The target is a VOC domain-containing protein from an Actinomycetes bacterium.

Target sequence: MSVSRQSQESLTVSARPTFREPFPILYVGDVQRSIRFYTESLGFEVSYRWPSEGETAFAFLELDPLGIAVSRRRPEHEGRDFELCLYTDDADRAAAQLREAGADEVQPPRDEPWGERRTYLRDPDGSLVHIAQSQ

Starting binder sequence: RDRDRDRDRDRRDRRRRERRLFRVIPEFFESLDDDEAEEFLLELAKQARSSAQSAFFKFVVFELMEFLMHRRGKDDRRTRSLFSKLYKLLQ

Predicted starting complex, target first:
């Protein structure tokens, strides 16, 4: 790989929409066990959990700047271990470039009631990628 | 000097956390059946009353309630009863 080719790839990347604040939603069989692992072994803190009492089905964990959501696996998650969430500065451009690249678009960019413009695509292995633009 | 910078950093961290939570909570909520969705909203509303981020959680509760009303239809009595409960909790 020459320095010239590496420089060309950097320029190509800078012309694309930007992406920030990535985090996964992990689908697990035992949410409490996962919470213990991330908090006790890795130092994450629980910033949100539901239910607040009893067996937790969903939690968001933070170790700044990292964020991880942990959700109880359900039948509709069949075959998936996680989903990837990304923010972008331009959801329409991101979706267009990914379509041109052959990505499997599940949902084109759409305004959601909660003030985001979201698009959903699958990576080559079928994992869902949530791309959102704040409006 | 550092007090104003600490306060600004705390606000920025809170906004980032709120963005992340707002992105994932609707996704999780959509996966819930009707009974679980109502339990989730009631619990979230109770947390909103006791949280330093009360305004944010109140916003989330009502946005999700609006989503639920779209899903079930505008005349659903169970949904209207839930809305009344949530409104009382968040007063």
């Amino acid at each position: 790989m020459s320095v010239s080719r590496q420089s060309q790839e950097s320029l190509t990347v800078s012309a694309r929409p930007t992406f920030r604040e990535p985090f996964p939603i992990l689908y697990v069989g035992d949410v409490q066990r996962s919470i213990r692992f991330y908090t006790e072994s890795l130092g994450f803190e629980v910033s949100y959990r539901w239910p607040s009492e009893g067996e937790t089905a969903f939690a968001f964990l933070e170790l700044d700047p990292l964020g991880i959501a942990v959700s109880r696996r359900r039948p509709e998650h069949e075959g998936r271990d996680f989903e990837l969430c990304l923010y972008t500065d331009d959801a329409d451009r991101a979706a267009a470039q990914l379509r041109e690249a052959g990505a499997d678009e599940v949902q084109p960019p759409r305004d959601e009631p909660w003030g985001e413009r979201r698009t959903y695509l699958r990576d080559p292995d079928g994992s869902l990628v949530h791309i959102a633009q704040s409006q | 000097r550092d007090r104003d910078r600490d306060r600004d950093r705390d606000r920025r961290d809170r906004r980032r956390r709120e963005r992340r939570l707002f992105r994932v909570i609707p996704e999780f909520f959509e996966s819930l059946d009707d009974d679980e969705a109502e339990e989730f909203l009631l619990e979230l509303a109770k947390q909103a009353r006791s949280s330093a981020q009360s305004a944010f959680f109140k916003f989330v509760v009502f946005e999700l309630m609006e989503f639920l009303m779209h899903r079930r239809g505008k005349d659903d009595r169970r949904t209207r009863s839930l809305f009344s409960k949530l409104y009382k909790l968040l007063q």

All structures and binding outcomes here are predictions from modelled interfaces, not measurements.

## Trial 1

Problem: What does Arg20→Gln, in the binder's first helix, do to predicted binding?

Solution: It is predicted to be tolerated, and the starting design remains the parent sequence. Gln loses the hydrogen bond to the backbone of target Pro65 but still packs against target Phe23 and Phe60. Neither that bond nor the positive charge appears essential.

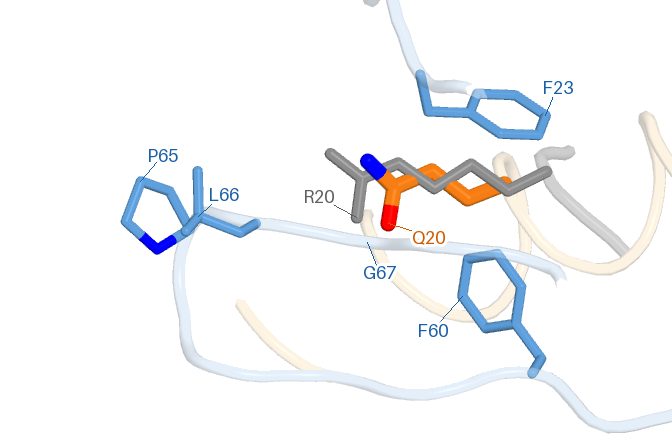
Arg20→Gln near target Phe23, Phe60 and Pro65, with the old side chain gray, the new one orange and target residues blue. These views use one predicted model apiece and draw its polar contacts as dashes; the description keeps to bonds found in a majority of the models.

## Trial 2

Problem: How does Arg20→Lys fare at the same binder position?

Solution: It is predicted to bind worse and is dropped. Lys keeps the charge, yet the complex cannot be modelled reliably. Arg and Gln both end in flat polar groups, which may suit the target's aromatic rings better than lysine's amine.

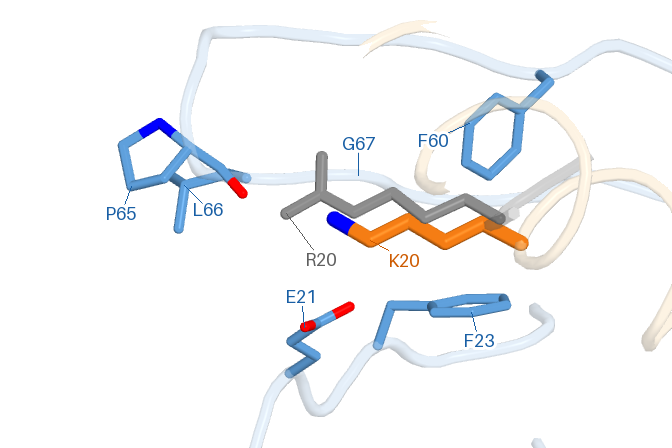
Arg20→Lys near target Phe23, Phe60 and Pro65.

## Trial 3

Problem: What follows from Glu43→Gln in the binder's second helix?

Solution: Predicted affinity decreases, so Glu stays. Glu packs against target Trp50 and hydrogen-bonds to the side chain and backbone of target Ser52. The variant's placement is uncertain, but a neutral amide may accept those bonds less well than a carboxylate.

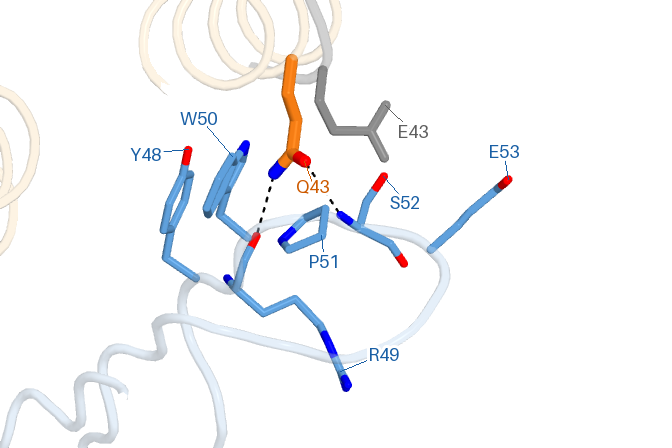
Glu43→Gln near target Trp50 and Ser52.

## Trial 4

Problem: How does Phe28→Thr, in the binder's first helix, compare with the parent sequence?

Solution: The prediction is about level, and Phe is retained. Thr still meets target Trp50 and Phe58, exchanging Ala57 for Tyr48. The binder shifts: its Arg16 loses a salt bridge to target Asp64, while its Arg20 gains one to target Glu62. Such rearrangements may offset the missing ring.

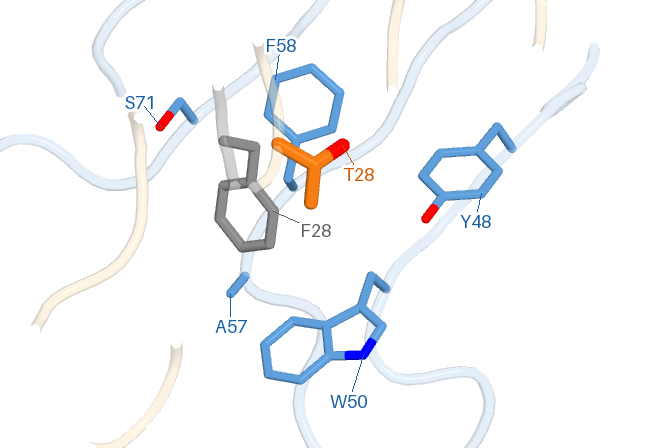
Phe28→Thr near target Tyr48, Trp50, Ala57 and Phe58.

## Trial 5

Problem: What is the effect of Phe40→Trp in the binder's second helix?

Solution: The calculation disfavors it, and it is discarded. Phe rests against target Tyr48 and Trp50. With Trp, no dependable arrangement emerges, perhaps because the double ring is too bulky for this spot.

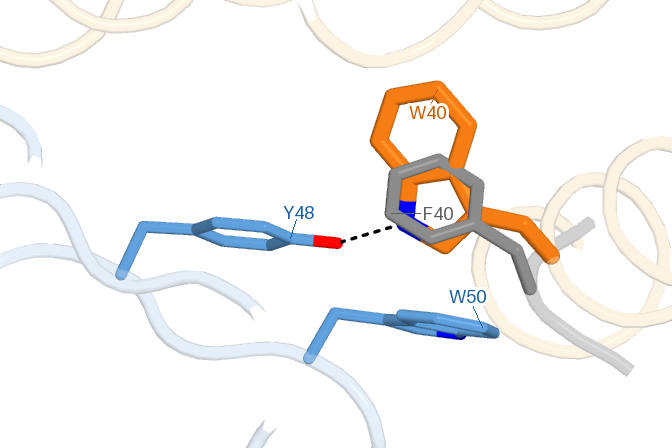
Phe40→Trp beside target Tyr48 and Trp50.

## Trial 6

Problem: Does Leu32→Val, in the loop after the binder's first helix, change the prediction?

Solution: The variant comes out behind in the prediction, so Leu stays. Leu only grazes target Arg74, and the Val complex cannot be placed with confidence. So faint a contact does not explain the loss.

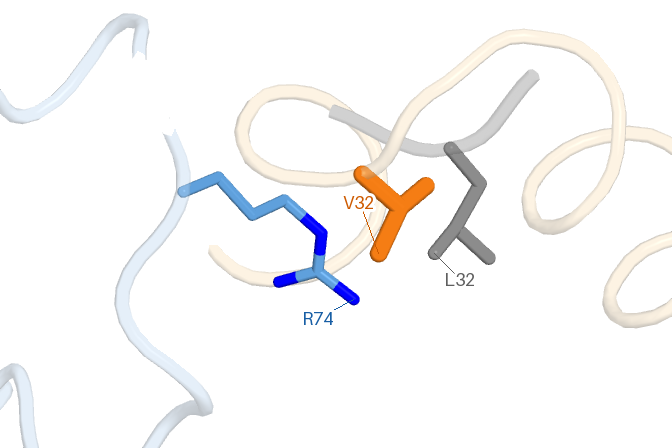
Leu32→Val near target Arg74.

## Trial 7

Problem: How does Arg19→Lys fare in the binder's first helix?

Solution: It is predicted to be damaging and is not kept. Binder Arg19 forms a salt bridge with target Glu21, despite lying near the positive target Arg20. Lys yields no trustworthy structure, which suggests that arginine's reach or broad charged tip matters beyond charge alone.

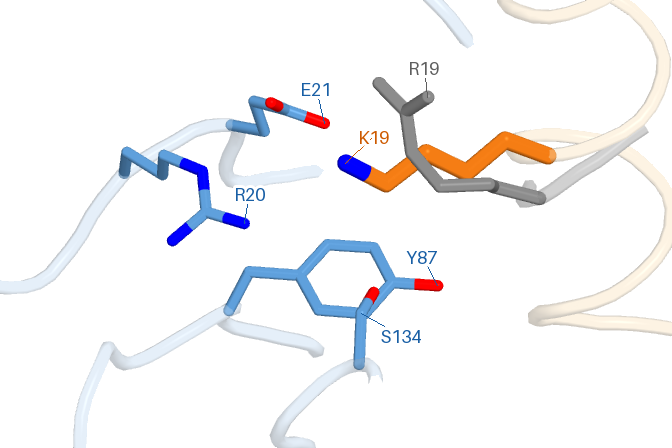
Arg19→Lys near target Arg20, Glu21 and Tyr87.

## Trial 8

Problem: What happens with Glu36→Gln in the binder's second helix?

Solution: Binding is predicted to be worse, and Glu remains. Its carboxylate forms salt bridges with target Arg72 and Arg74. Neutral Gln cannot do so, a plausible cause of the loss, although the variant's position on the target is unresolved.

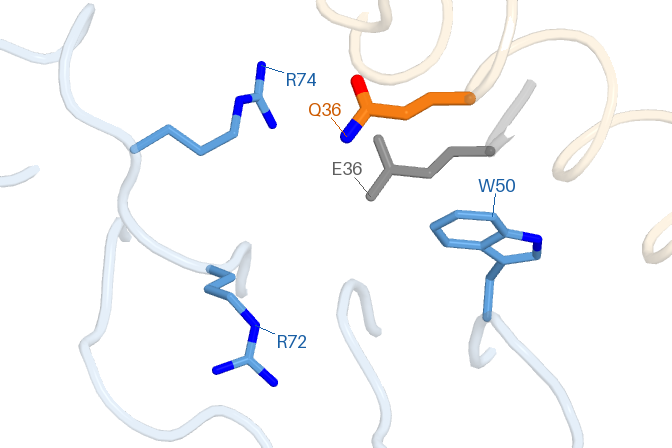
Glu36→Gln near target Arg72 and Arg74.

## Trial 9

Problem: What does Ser31→Tyr do at the end of the binder's first helix?

Solution: Predicted affinity increases, and this variant becomes the parent sequence. Ser scarcely reaches target Arg74, Glu76 and His77. Tyr packs against Glu76 and His77, and its backbone hydrogen-bonds to Arg74. The added contact apparently outweighs packing lost between binder Leu21 and target Phe60, and between binder Phe57 and target Tyr48.

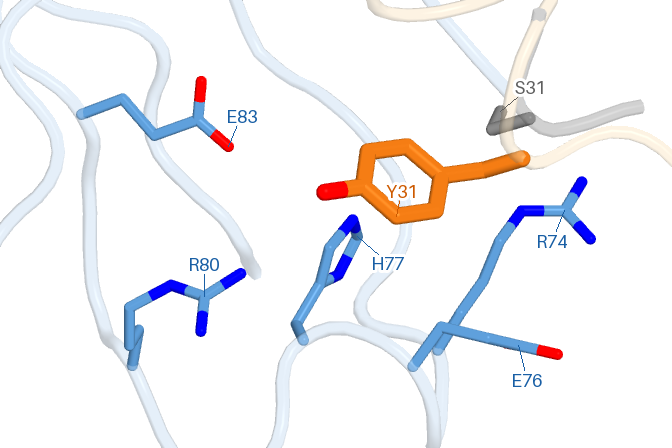
Ser31→Tyr near target Arg74, Glu76 and His77.

## Trial 10

Problem: How does Asp76→Ser, in a binder loop, compare with the parent sequence?

Solution: It is disfavored by the calculation, so Asp stays. Neither residue makes lasting contact with the target. Elsewhere, binder Arg23 loses its packing on target Ala132, but the contacts offer no direct explanation.

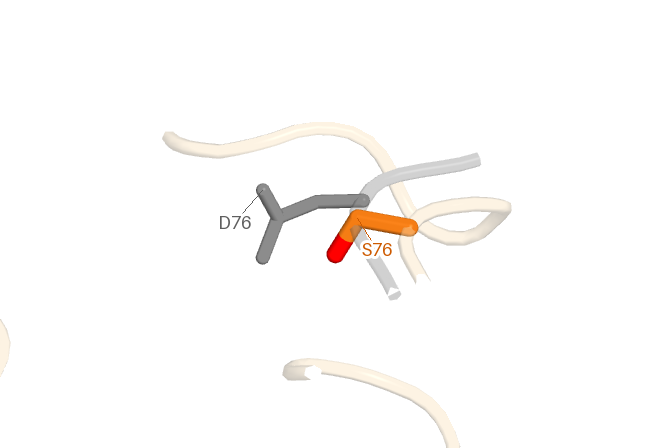
Asp76→Ser, with the old binder laid onto the new pose and no target residue close enough to draw.

## Trial 11

Problem: What follows from Val24→Ala in the binder's first helix?

Solution: The variant is predicted to bind better and becomes the parent sequence. Like Val, Ala touches target Phe23, Ile25 and Phe58, but it exchanges Ala69 for Phe60. Binder Leu21 gains packing on target Phe58 and Phe60, and binder Ile25 on Phe58. The smaller, helix-friendly residue probably lets the helix settle more snugly into this hydrophobic patch.

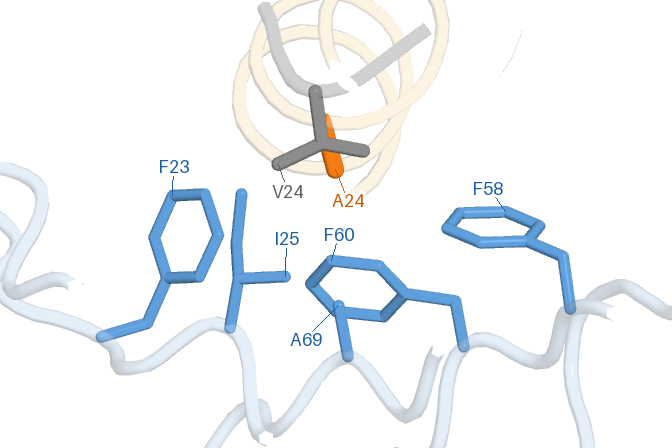
Val24→Ala among target Phe23, Ile25, Phe58, Phe60 and Ala69.

## Trial 12

Problem: How does Phe40→Leu fare in the binder's second helix?

Solution: It comes out behind in the prediction and is dropped. Both residues pack on target Trp50. Binder Ile25 and Leu32 gain contacts, but binder Leu21 loses its packing on target Phe58, as does binder Glu43 on target Ser52. A flat ring may support this region better than a branched chain.

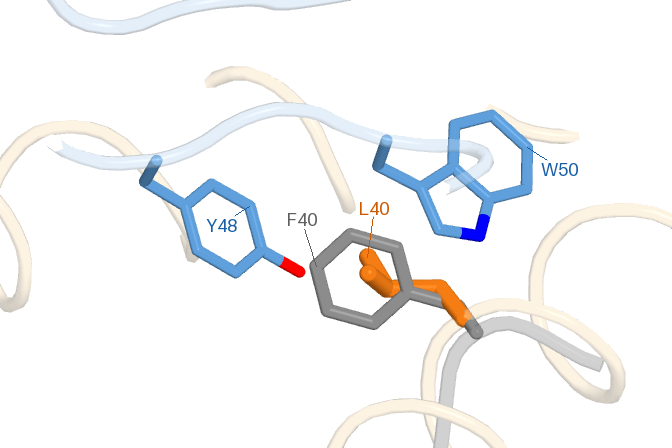
Phe40→Leu beside target Tyr48 and Trp50.

## Trial 13

Problem: What is the effect of Pro26→Leu in the binder's first helix?

Solution: It is predicted to be advantageous and joins the parent sequence. Leu packs on target Trp114, as Pro does. Binder Arg17 gains a salt bridge to target Glu62, and binder Ile25 gains packing on target Tyr48. Proline lacks the backbone NH needed for helical hydrogen bonding, so replacing it may steady the helix and position these residues better.

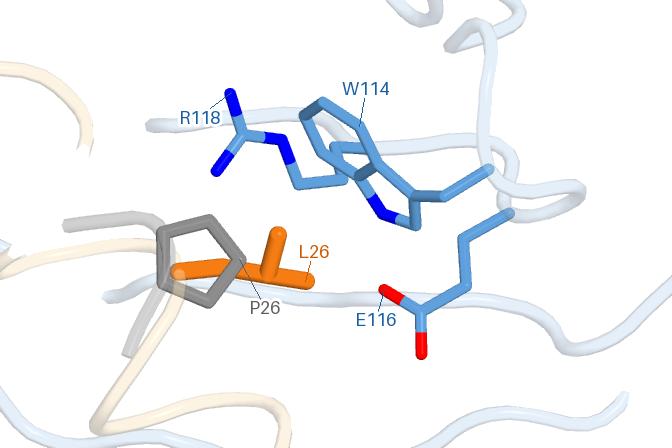
Pro26→Leu near target Trp114, Glu116 and Arg118.

## Trial 14

Problem: Does Glu27→Val, in the binder's first helix, alter predicted binding?

Solution: Predicted affinity is essentially unchanged, and Glu is retained. Glu forms a salt bridge with target Arg118 and a hydrogen bond with target Tyr120, but sits near the negative target Glu83. Val keeps only the packing on target Ile25. Relief from repulsion may balance the lost polar bonds.

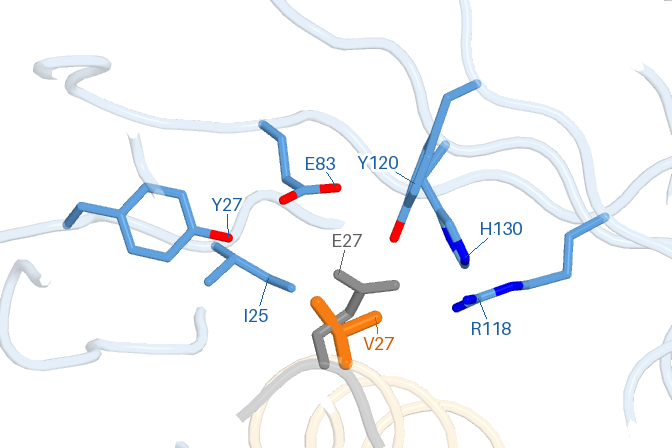
Glu27→Val near target Ile25, Glu83, Arg118 and Tyr120.

## Trial 15

Problem: What happens with Leu21→Ile in the binder's first helix?

Solution: Predicted affinity decreases, so Leu stays. Leu spans target Tyr48, Phe58 and Phe60, whereas Ile meets only Phe60. The two are equal in size, so branching close to the backbone seems a poorer fit for this aromatic cluster.

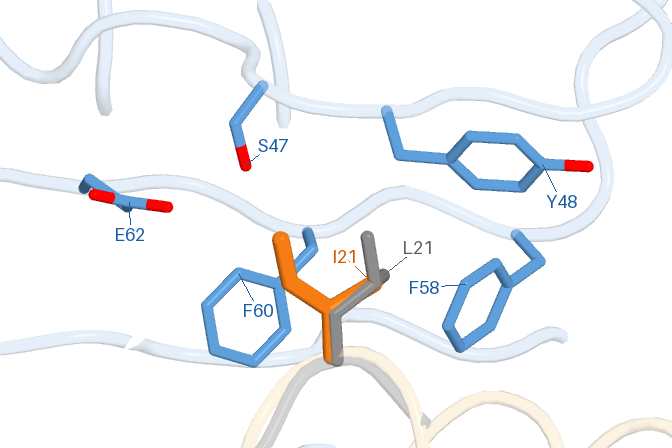
Leu21→Ile near target Tyr48, Phe58 and Phe60.

## Trial 16

Problem: How does Phe40→Tyr, in the binder's second helix, compare with the parent sequence?

Solution: It is predicted to be tolerated, without displacing Phe. Tyr preserves the packing on target Tyr48 and Trp50 and adds a hydrogen bond to Tyr48, with no clear benefit. Together with the Trp and Leu results, this suggests a preference for a single aromatic ring.

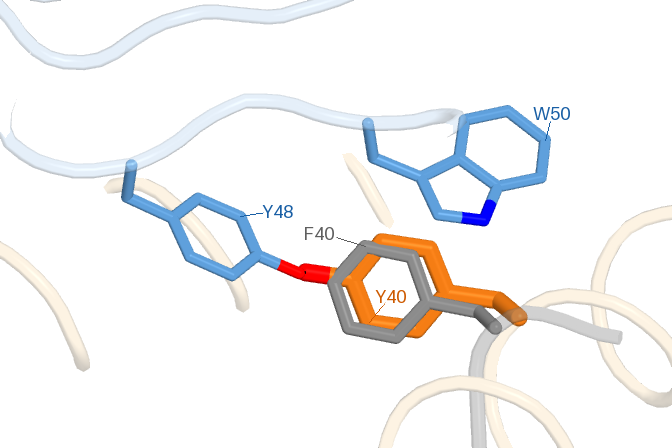
Phe40→Tyr beside target Tyr48 and Trp50.

## Trial 17

Problem: What does Leu32→Tyr do in the loop after the binder's first helix?

Solution: It is predicted to bind worse and is discarded. Leu now brushes target Trp50, and Tyr merely brushes target Arg74. Binder Glu66 gains packing on target Pro113, but salt bridges from binder Arg17 to target Glu62 and binder Glu36 to target Arg72 disappear, as does binder Ile25's packing on target Tyr48. Since Val is also disfavored, Leu may help hold the binder's own shape.

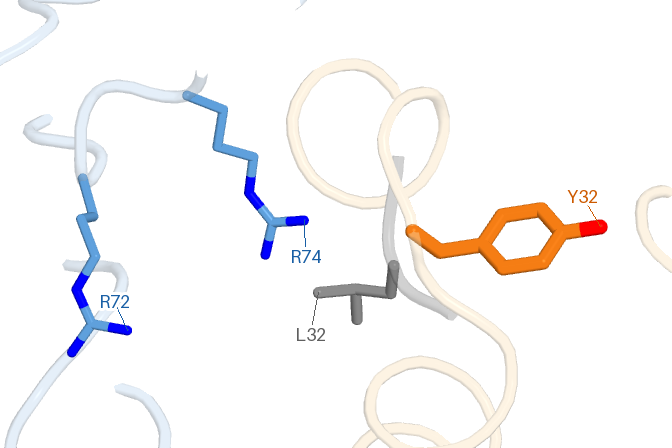
Leu32→Tyr near target Arg72 and Arg74.

## Trial 18

Problem: How does Leu21→Gln fare in the binder's first helix?

Solution: The calculation disfavors it, and Leu remains. Gln hydrogen-bonds to target Ser47 and keeps contact with Phe60, but gives up Tyr48 and Phe58. Binder Arg17 also loses its salt bridge to target Glu62. As with Ile, the lost aromatic contact is the likely cost.

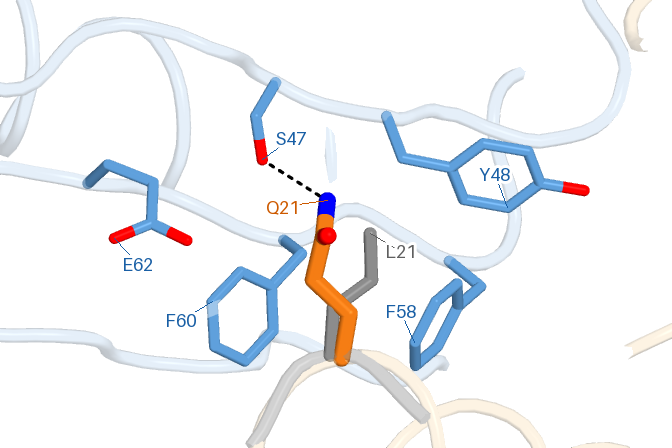
Leu21→Gln near target Ser47, Tyr48, Phe58 and Phe60.

## What the target wants

The best design carries Val24→Ala/Pro26→Leu/Ser31→Tyr. It is predicted to bind far better than the starting design, with a confidently modelled interface.

Final binder sequence: RDRDRDRDRDRRDRRRRERRLFRAILEFFEYLDDDEAEEFLLELAKQARSSAQSAFFKFVVFELMEFLMHRRGKDDRRTRSLFSKLYKLLQ

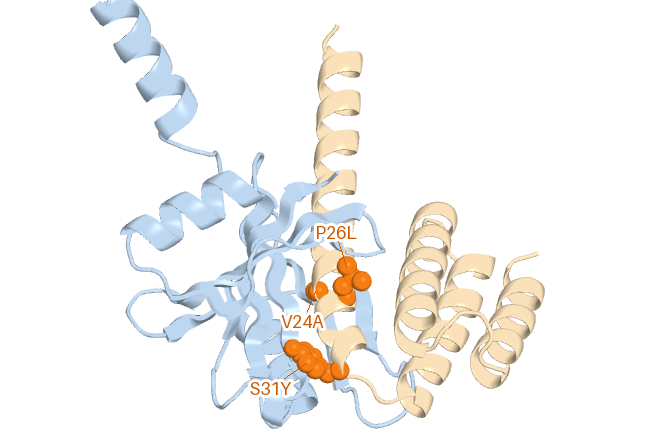
The final complex, with the target pale blue, the binder pale orange and side chains that differ from the start as orange spheres.

The predictions favor an unbroken first helix lying against the target's aromatic surface around Phe23, Tyr48, Phe58 and Phe60. On the binder, that means Leu at 21, small Ala at 24, Leu at 26 facing target Trp114, and Tyr at 31 reaching target Arg74 and Glu76. The second helix does best with Phe or Tyr at 40, against target Tyr48 and Trp50.

Around this core, the calculations prefer binder Arg19 facing target Glu21, Arg or Gln at binder position 20, and acidic binder Glu36 and Glu43 facing target Arg72 and Ser52, respectively. Binder positions 27 and 28 are more forgiving, accepting Val and Thr.

The binder substitutions that the predictions argue against are Lys at 19 or 20, Ile or Gln at 21, Gln at 36 or 43, and Trp or Leu at 40. They also favor keeping the loop residues Leu32 and Asp76, although these have little or no contact with the target.